# Shaping a nanobody against an Anaerosphaera Se/S carrier-like protein

The target is the putative Se/S carrier protein-like domain-containing protein from Anaerosphaera.

Target sequence: MLSYYLFTFESSNKAMAAKTATKNIEDMRIIPLIPEISAGCGLALKYSGRELEEVVKVLKNKNVEFEEVYSVGEDRVIERVRDDLFR

Starting nanobody: QVQLVETGGGLVQAGGSLRLSCAASGNISSIGTMGWFRQAPGKQRELVAAIARSGKPVYADSVKGRFTISRDNTKGSVYLQMNSLKPEDTAVYYCAALLRLGPGRWRWYWGRGTQVTVSS

The two are predicted to dock like this:
Amino acid sequence: MLSYYLFTFESSNKAMAAKTATKNIEDMRIIPLIPEISAGCGLALKYSGRELEEVVKVLKNKNVEFEEVYSVGEDRVIERVRDDLFR
Amino acid sequence: QVQLVETGGGLVQAGGSLRLSCAASGNISSIGTMGWFRQAPGKQRELVAAIARSGKPVYADSVKGRFTISRDNTKGSVYLQMNSLKPEDTAVYYCAALLRLGPGRWRWYWGRGTQVTVSS
């Protein structure tokens, strides 16, 4: 499995807004989200690039809300990214 | 530490049906979501369907309306009913279990897989 990030959202509308807001960023895809990872909607935004902070800045500048960010490693471990990277 | 054993794979004609079964053993209490991945030759392993302990399912777009996932939490089993099979569904299907490692941390474990071959 590739190493990547997942953004979660409270609603499908917010997930689609995030995809639109990041349309000029490479390596962005909407994918299904496993229900136990988020209580929100069943969609996530997958980012396969290396510039997480830049993606977060774009979303914040366009007032697109997201719930959490997870990292997914090559060892199949899914882990929440600590919030201090976004403050 | 879970062991996952898949059954139900085989050869079927296009348009046919198969039902996959998977039994988990070992540390079943740590399993959250169960599901199925598949891998065709030369392709990456992809999620087919998953189902939470609550029974809430999720499906890959390519199988929605044709495949149905279900589980038995008491037995630690998960099932995949595959209808209207297409040659593109040909792959090794892996039973999968998502184990909680801690707060906000999980890992997928996979079985050995079962071959599904759909002939035209």

Every structure here, and every gain, loss or tie, is a computational estimate rather than a measurement.

## CDR1, CDR2 and the surface around target P35

The first mutant changes T to D at position 33 in CDR1 (numbering sequentially along each chain), and predicted binding stays about the same. The binder's T33 rests against target I34 and hydrogen bonds to E36. With D33, the nanobody adopts a different pose, in which the aspartate bonds to target S12. Repulsion from the acidic E36 may prompt the move. The starting design remains the template, the best design so far on which each mutant is built.

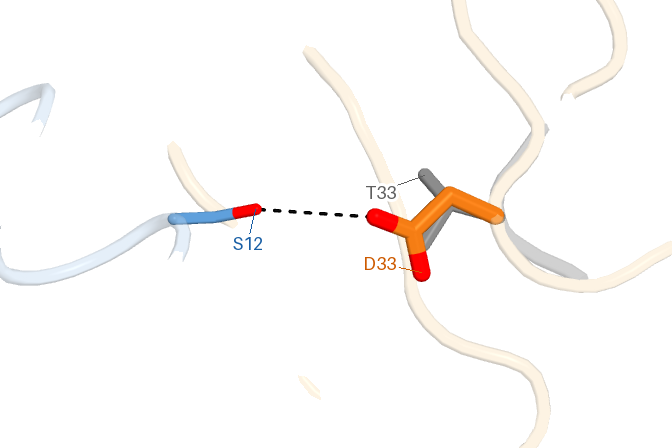
T to D at position 33 near target S12, with the old binder laid onto the new pose, the old side chain in gray, the new one in orange and the target in blue. Each close-up shows one of several predicted models, with close polar atoms joined by dashes; the text follows the consensus of the predictions, so the two can differ.

In CDR2, V to T at position 58 underperforms in silico. The binder's V58 lies against target P32 and P35, whereas the mutant has no reliably placed complex. Threonine is about the size of valine but swaps a methyl for a hydroxyl, which may weaken a nonpolar contact that this template relies on. The substitution is set aside.

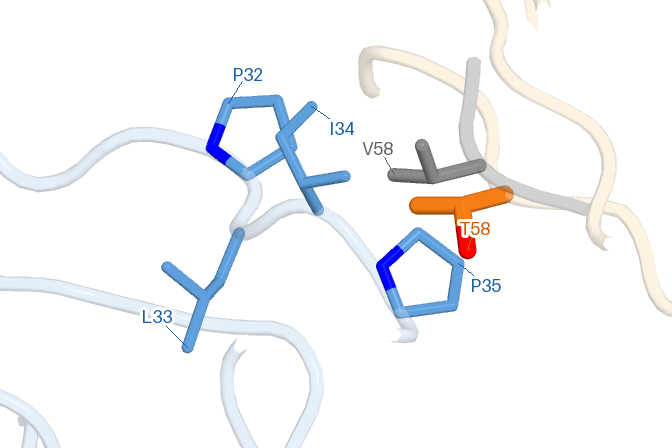
V to T at position 58, beside target P32, L33, I34 and P35.

Changing K to R at position 56, also in CDR2, makes little difference to predicted binding. Both long, positive side chains lean on target P35, so they appear interchangeable for that purpose. Elsewhere, a hydrogen bond from binder T33 to target E36 disappears. The template keeps its lysine.

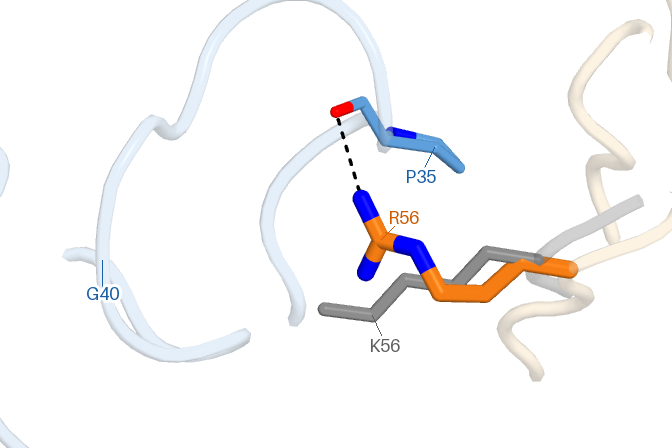
K to R at position 56, with target P35 and G40.

A to F at position 52 is predicted to weaken binding. This CDR2 alanine sits directly against target P35, and with phenylalanine no dependable pose emerges. A benzyl group probably needs more room than a contact made by a single methyl can offer, and A52 stays.

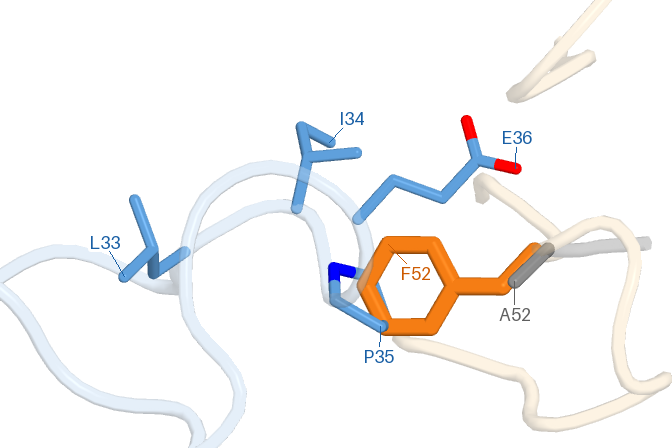
A to F at position 52, laid onto the template's pose near target L33, I34, P35 and E36.

## CDR3 and the target strand from R76 to R80

G to Y at position 104 in CDR3 outperforms the template in silico. The binder's G104 makes a main-chain hydrogen bond with the backbone of target R80. Tyrosine preserves it and also rests against R80, a contact that suits a flat ring and a long arginine side chain. Meanwhile, binder W106 gains contact with target E36, and binder L101 leaves target V77. The added surface against R80 plausibly explains the gain, and this mutant becomes the template.

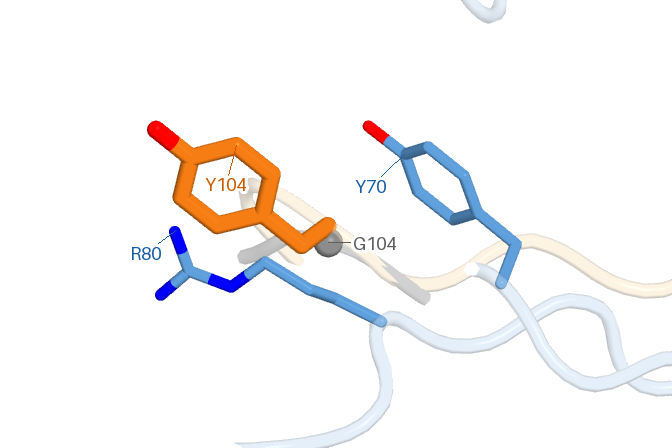
G to Y at position 104, with target Y70 and R80.

The next mutant combines G to L at position 32, V to T at position 58 and Y to D at position 104, and it underperforms by a wide margin in silico. In the template, CDR1's G32 grazes target E36, V58 meets target P35, and Y104 lies along target R80. The mutant cannot be placed with any certainty. Added bulk at 32, polarity at 58 or the missing ring at 104 could each contribute, and none is carried forward.

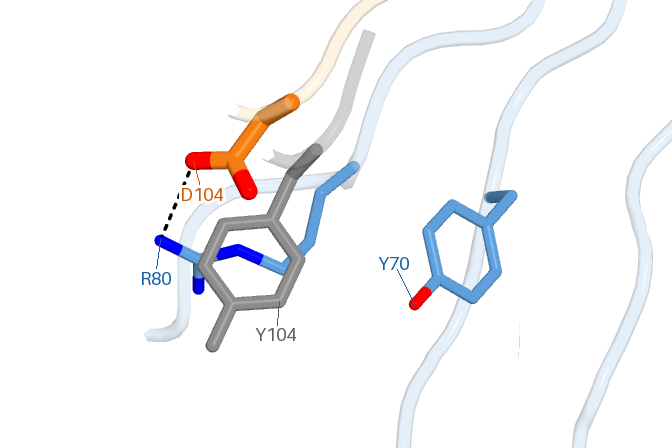
Y to D at position 104, one of this mutant's substitutions, near target Y70 and R80.

On its own, Y to R at position 104 is predicted to weaken binding sharply. Tyrosine's contact with target R80 gives way to an unresolved pose. Bringing a positive charge close to R80 may be costly unless something offsets it, though there are no trustworthy new contacts to confirm this. The template is unchanged.

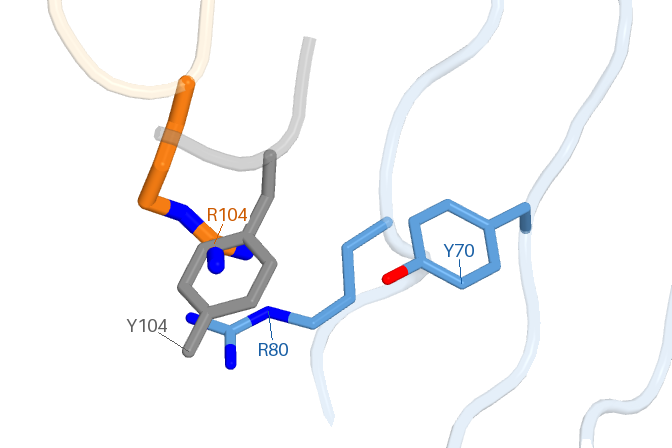
Y to R at position 104, laid onto the template's pose beside target Y70 and R80.

Together, A to F at position 50, Y to W at position 104 and W to Y at position 108 underperform in silico. In CDR2, A50 only brushes target I34, while F50 reaches target P35. In CDR3, W104 keeps the backbone bond to target R80 and lies against both Y70 and R80. Binder Y108 retains tryptophan's contact with target I34 and its backbone bond to R76, and adds I78.

Elsewhere, binder L98 meets target I37, binder L101 returns to target V77, and binder R100 forms a salt bridge with target E36, which binder W106 no longer touches. These seemingly richer contacts do not explain the decline. The mutant is dropped.

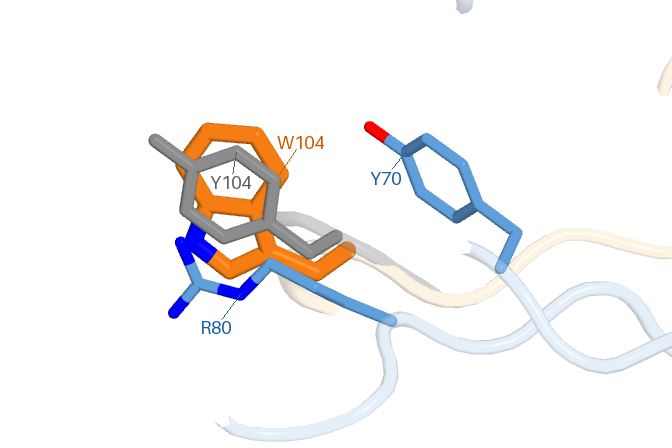
Y to W at position 104, with target Y70 and R80.

Predicted binding weakens greatly with L to S at position 98, Y to F at position 104 and W to T at position 106, all in CDR3. The template's L98 touches target E36, and its Y104 touches target R80. Its W106 spreads over target E36, I37, Y70 and I78 while pairing with the I78 backbone. The mutant has no settled pose and is discarded. Losing the broad indole is a natural suspect, since threonine could cover little of that surface, but the other substitutions may share the blame.

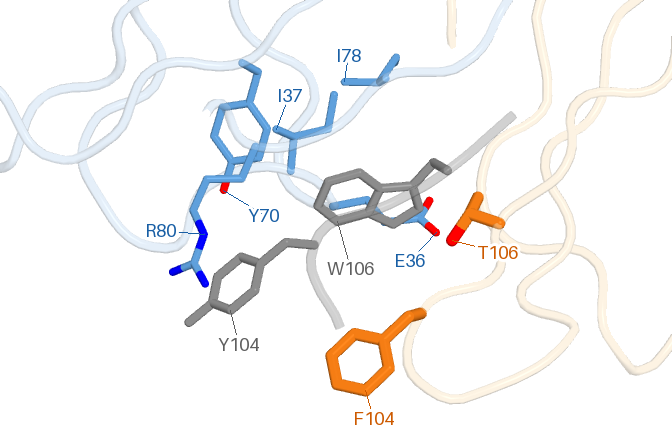
W to T at position 106 and Y to F at position 104, laid onto the template's pose among target E36, I37, Y70, I78 and R80.

W to R at position 108 also underperforms heavily in silico. The binder's W108 covers target I34 and bonds, backbone to backbone, with target R76, but the arginine version yields no credible arrangement. A charged group is likely a poor partner for isoleucine, and the nearby R76 may repel it. W108 is retained.

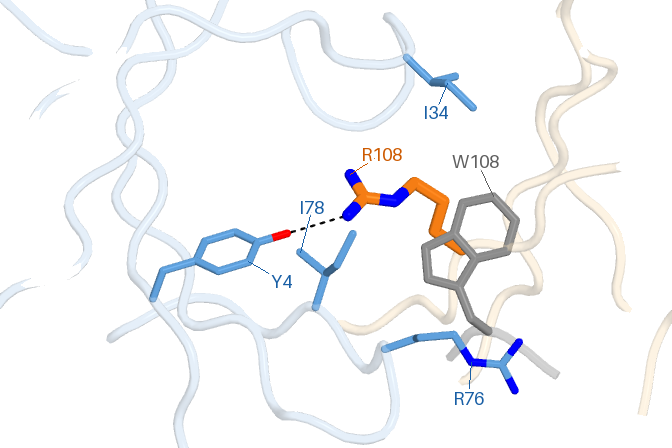
W to R at position 108, with target Y4, I34, R76 and I78.

Y to L at position 104 is predicted to weaken binding substantially, so tyrosine stays. Where Y104 rests on target R80, leucine leaves the pose undetermined. Nonpolar character alone seems insufficient here, and a branched side chain may fit less comfortably than a flat ring.

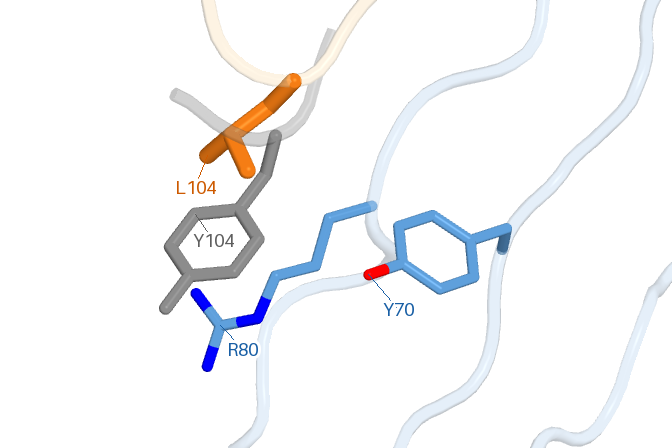
Y to L at position 104, beside target Y70 and R80.

R to I at position 107, in CDR3, is predicted to strengthen binding. The binder's R107 lies against target R76 and V77 and hydrogen bonds to the backbone of D75, but it also holds its positive charge near that of R76. Isoleucine keeps the contacts with R76 and V77 without the charge. That relief appears to outweigh losing both the hydrogen bond and a contact between binder W110 and target R76. This mutant, carrying Y104 and I107, is the new template.

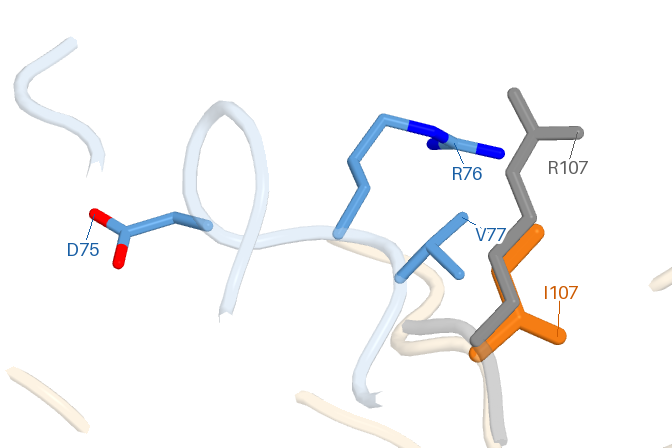
R to I at position 107, with target D75, R76 and V77.

## Across the CDRs, from target E36 to R80

T to D at position 33, now made on the updated template, underperforms severely in silico. Binder T33 still touches target I34 and hydrogen bonds to E36, but this time aspartate produces no convincing alternative pose. Both tests fit the idea that an acid is unwelcome beside E36, with the earlier tie depending on a different way of docking. T33 remains.

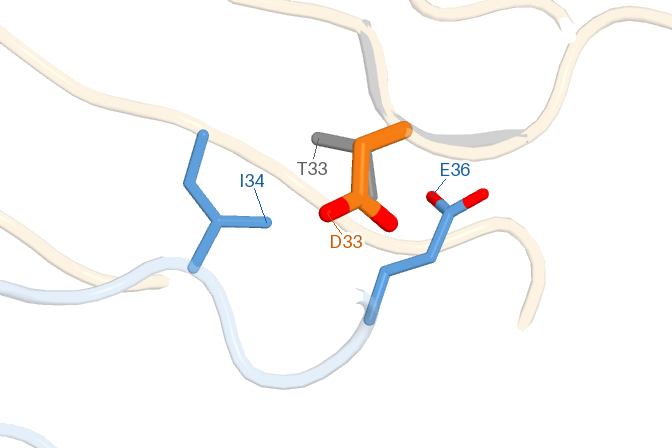
T to D at position 33, laid onto the template's pose near target I34 and E36.

A mutant joining K to R at position 56, V to T at position 58 and Y to R at position 104 outperforms the template in silico. Neither residue at 56 has a lasting contact with the target in this setting. Binder V58 rests on target P35, whereas T58 only skims P32, L33 and P35. At 104, the template's tyrosine by now touches both target Y70 and R80. Arginine preserves those contacts and the backbone bond to R80, and it also reaches target E68 to form a salt bridge.

That bridge may offset the like charge of R80, although no substitution can be credited separately. Made singly on earlier templates, the change at 56 is neutral, the one at 58 harmful and the one at 104 very harmful. Context evidently matters, perhaps including the removal of a positive charge at binder position 107. All three substitutions enter the template.

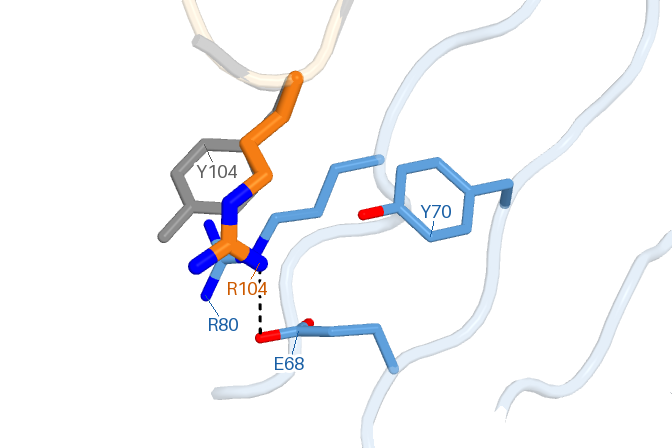
Y to R at position 104, with target E68, Y70 and R80.

With A to V at position 50 in CDR2, binding is predicted to weaken markedly. Alanine has only a glancing contact with target I34, and valine makes no consistent contact at all. So small a change hardly explains so large a loss, although the branched side chain might disturb its neighbours within the nanobody. A50 is kept.

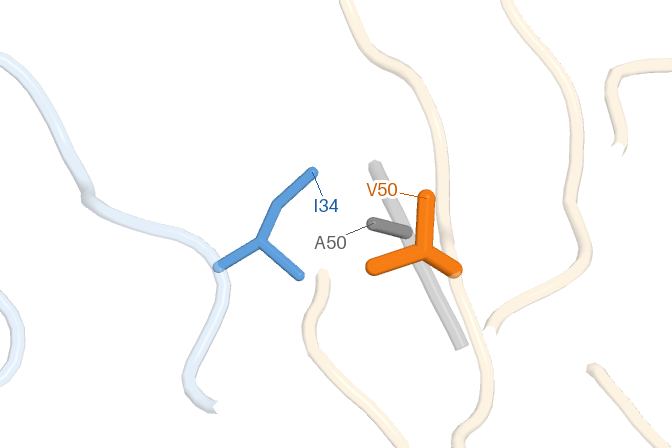
A to V at position 50, near target I34.

In CDR1, G to P at position 32 strongly underperforms in silico. Proline presses on target E36, which glycine scarcely reaches, and binder L101 regains target V77. However, the neighbouring binder T33 loses its backbone hydrogen bond to E36. Proline restricts the backbone far more than glycine does, so it may prevent the loop shape that supports this bond. The template keeps G32.

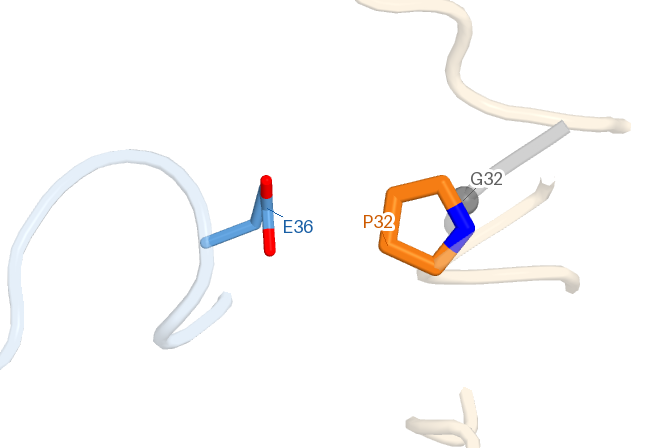
G to P at position 32, beside target E36.

## The whole interface

The best design overall is the mutant carrying R56, T58, R104 and I107. It far outperforms the starting nanobody in silico, although its modelled interface is only moderately certain.

Final sequence: QVQLVETGGGLVQAGGSLRLSCAASGNISSIGTMGWFRQAPGKQRELVAAIARSGRPTYADSVKGRFTISRDNTKGSVYLQMNSLKPEDTAVYYCAALLRLGPRRWIWYWGRGTQVTVSS

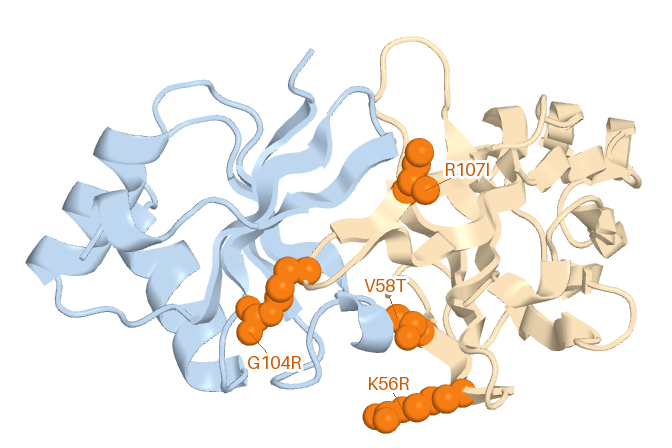
The final complex, with the target in pale blue, the binder in pale orange and the side chains that differ from the start as orange spheres.

The predictions favor a CDR3 that runs along the target's strand, with binder positions 104, 106 and 108 hydrogen bonding to the backbones of target R80, I78 and R76. Large aromatic side chains appear to anchor it, with W106 over target E36, I37, Y70 and I78, and W108 against target I34, R76 and I78. Between them, position 107 does better with nonpolar isoleucine than with arginine beside target R76. Binder R105, never varied, forms a salt bridge with target E79. At 104, tyrosine is favored over glycine and leucine, while arginine is favored only in the combination where it reaches target E68.

Around target I34, P35 and E36, the predictions favor keeping the binder's residues small: a flexible G32, a neutral, hydrogen-bonding T33, and alanines at 50 and 52. Position 56 accepts lysine or arginine, and threonine at 58 depends on its surroundings. The choices to avoid are an acid at 33, proline at 32, extra bulk at 50 or 52, arginine at 108 and, less certainly, a small residue in place of W106.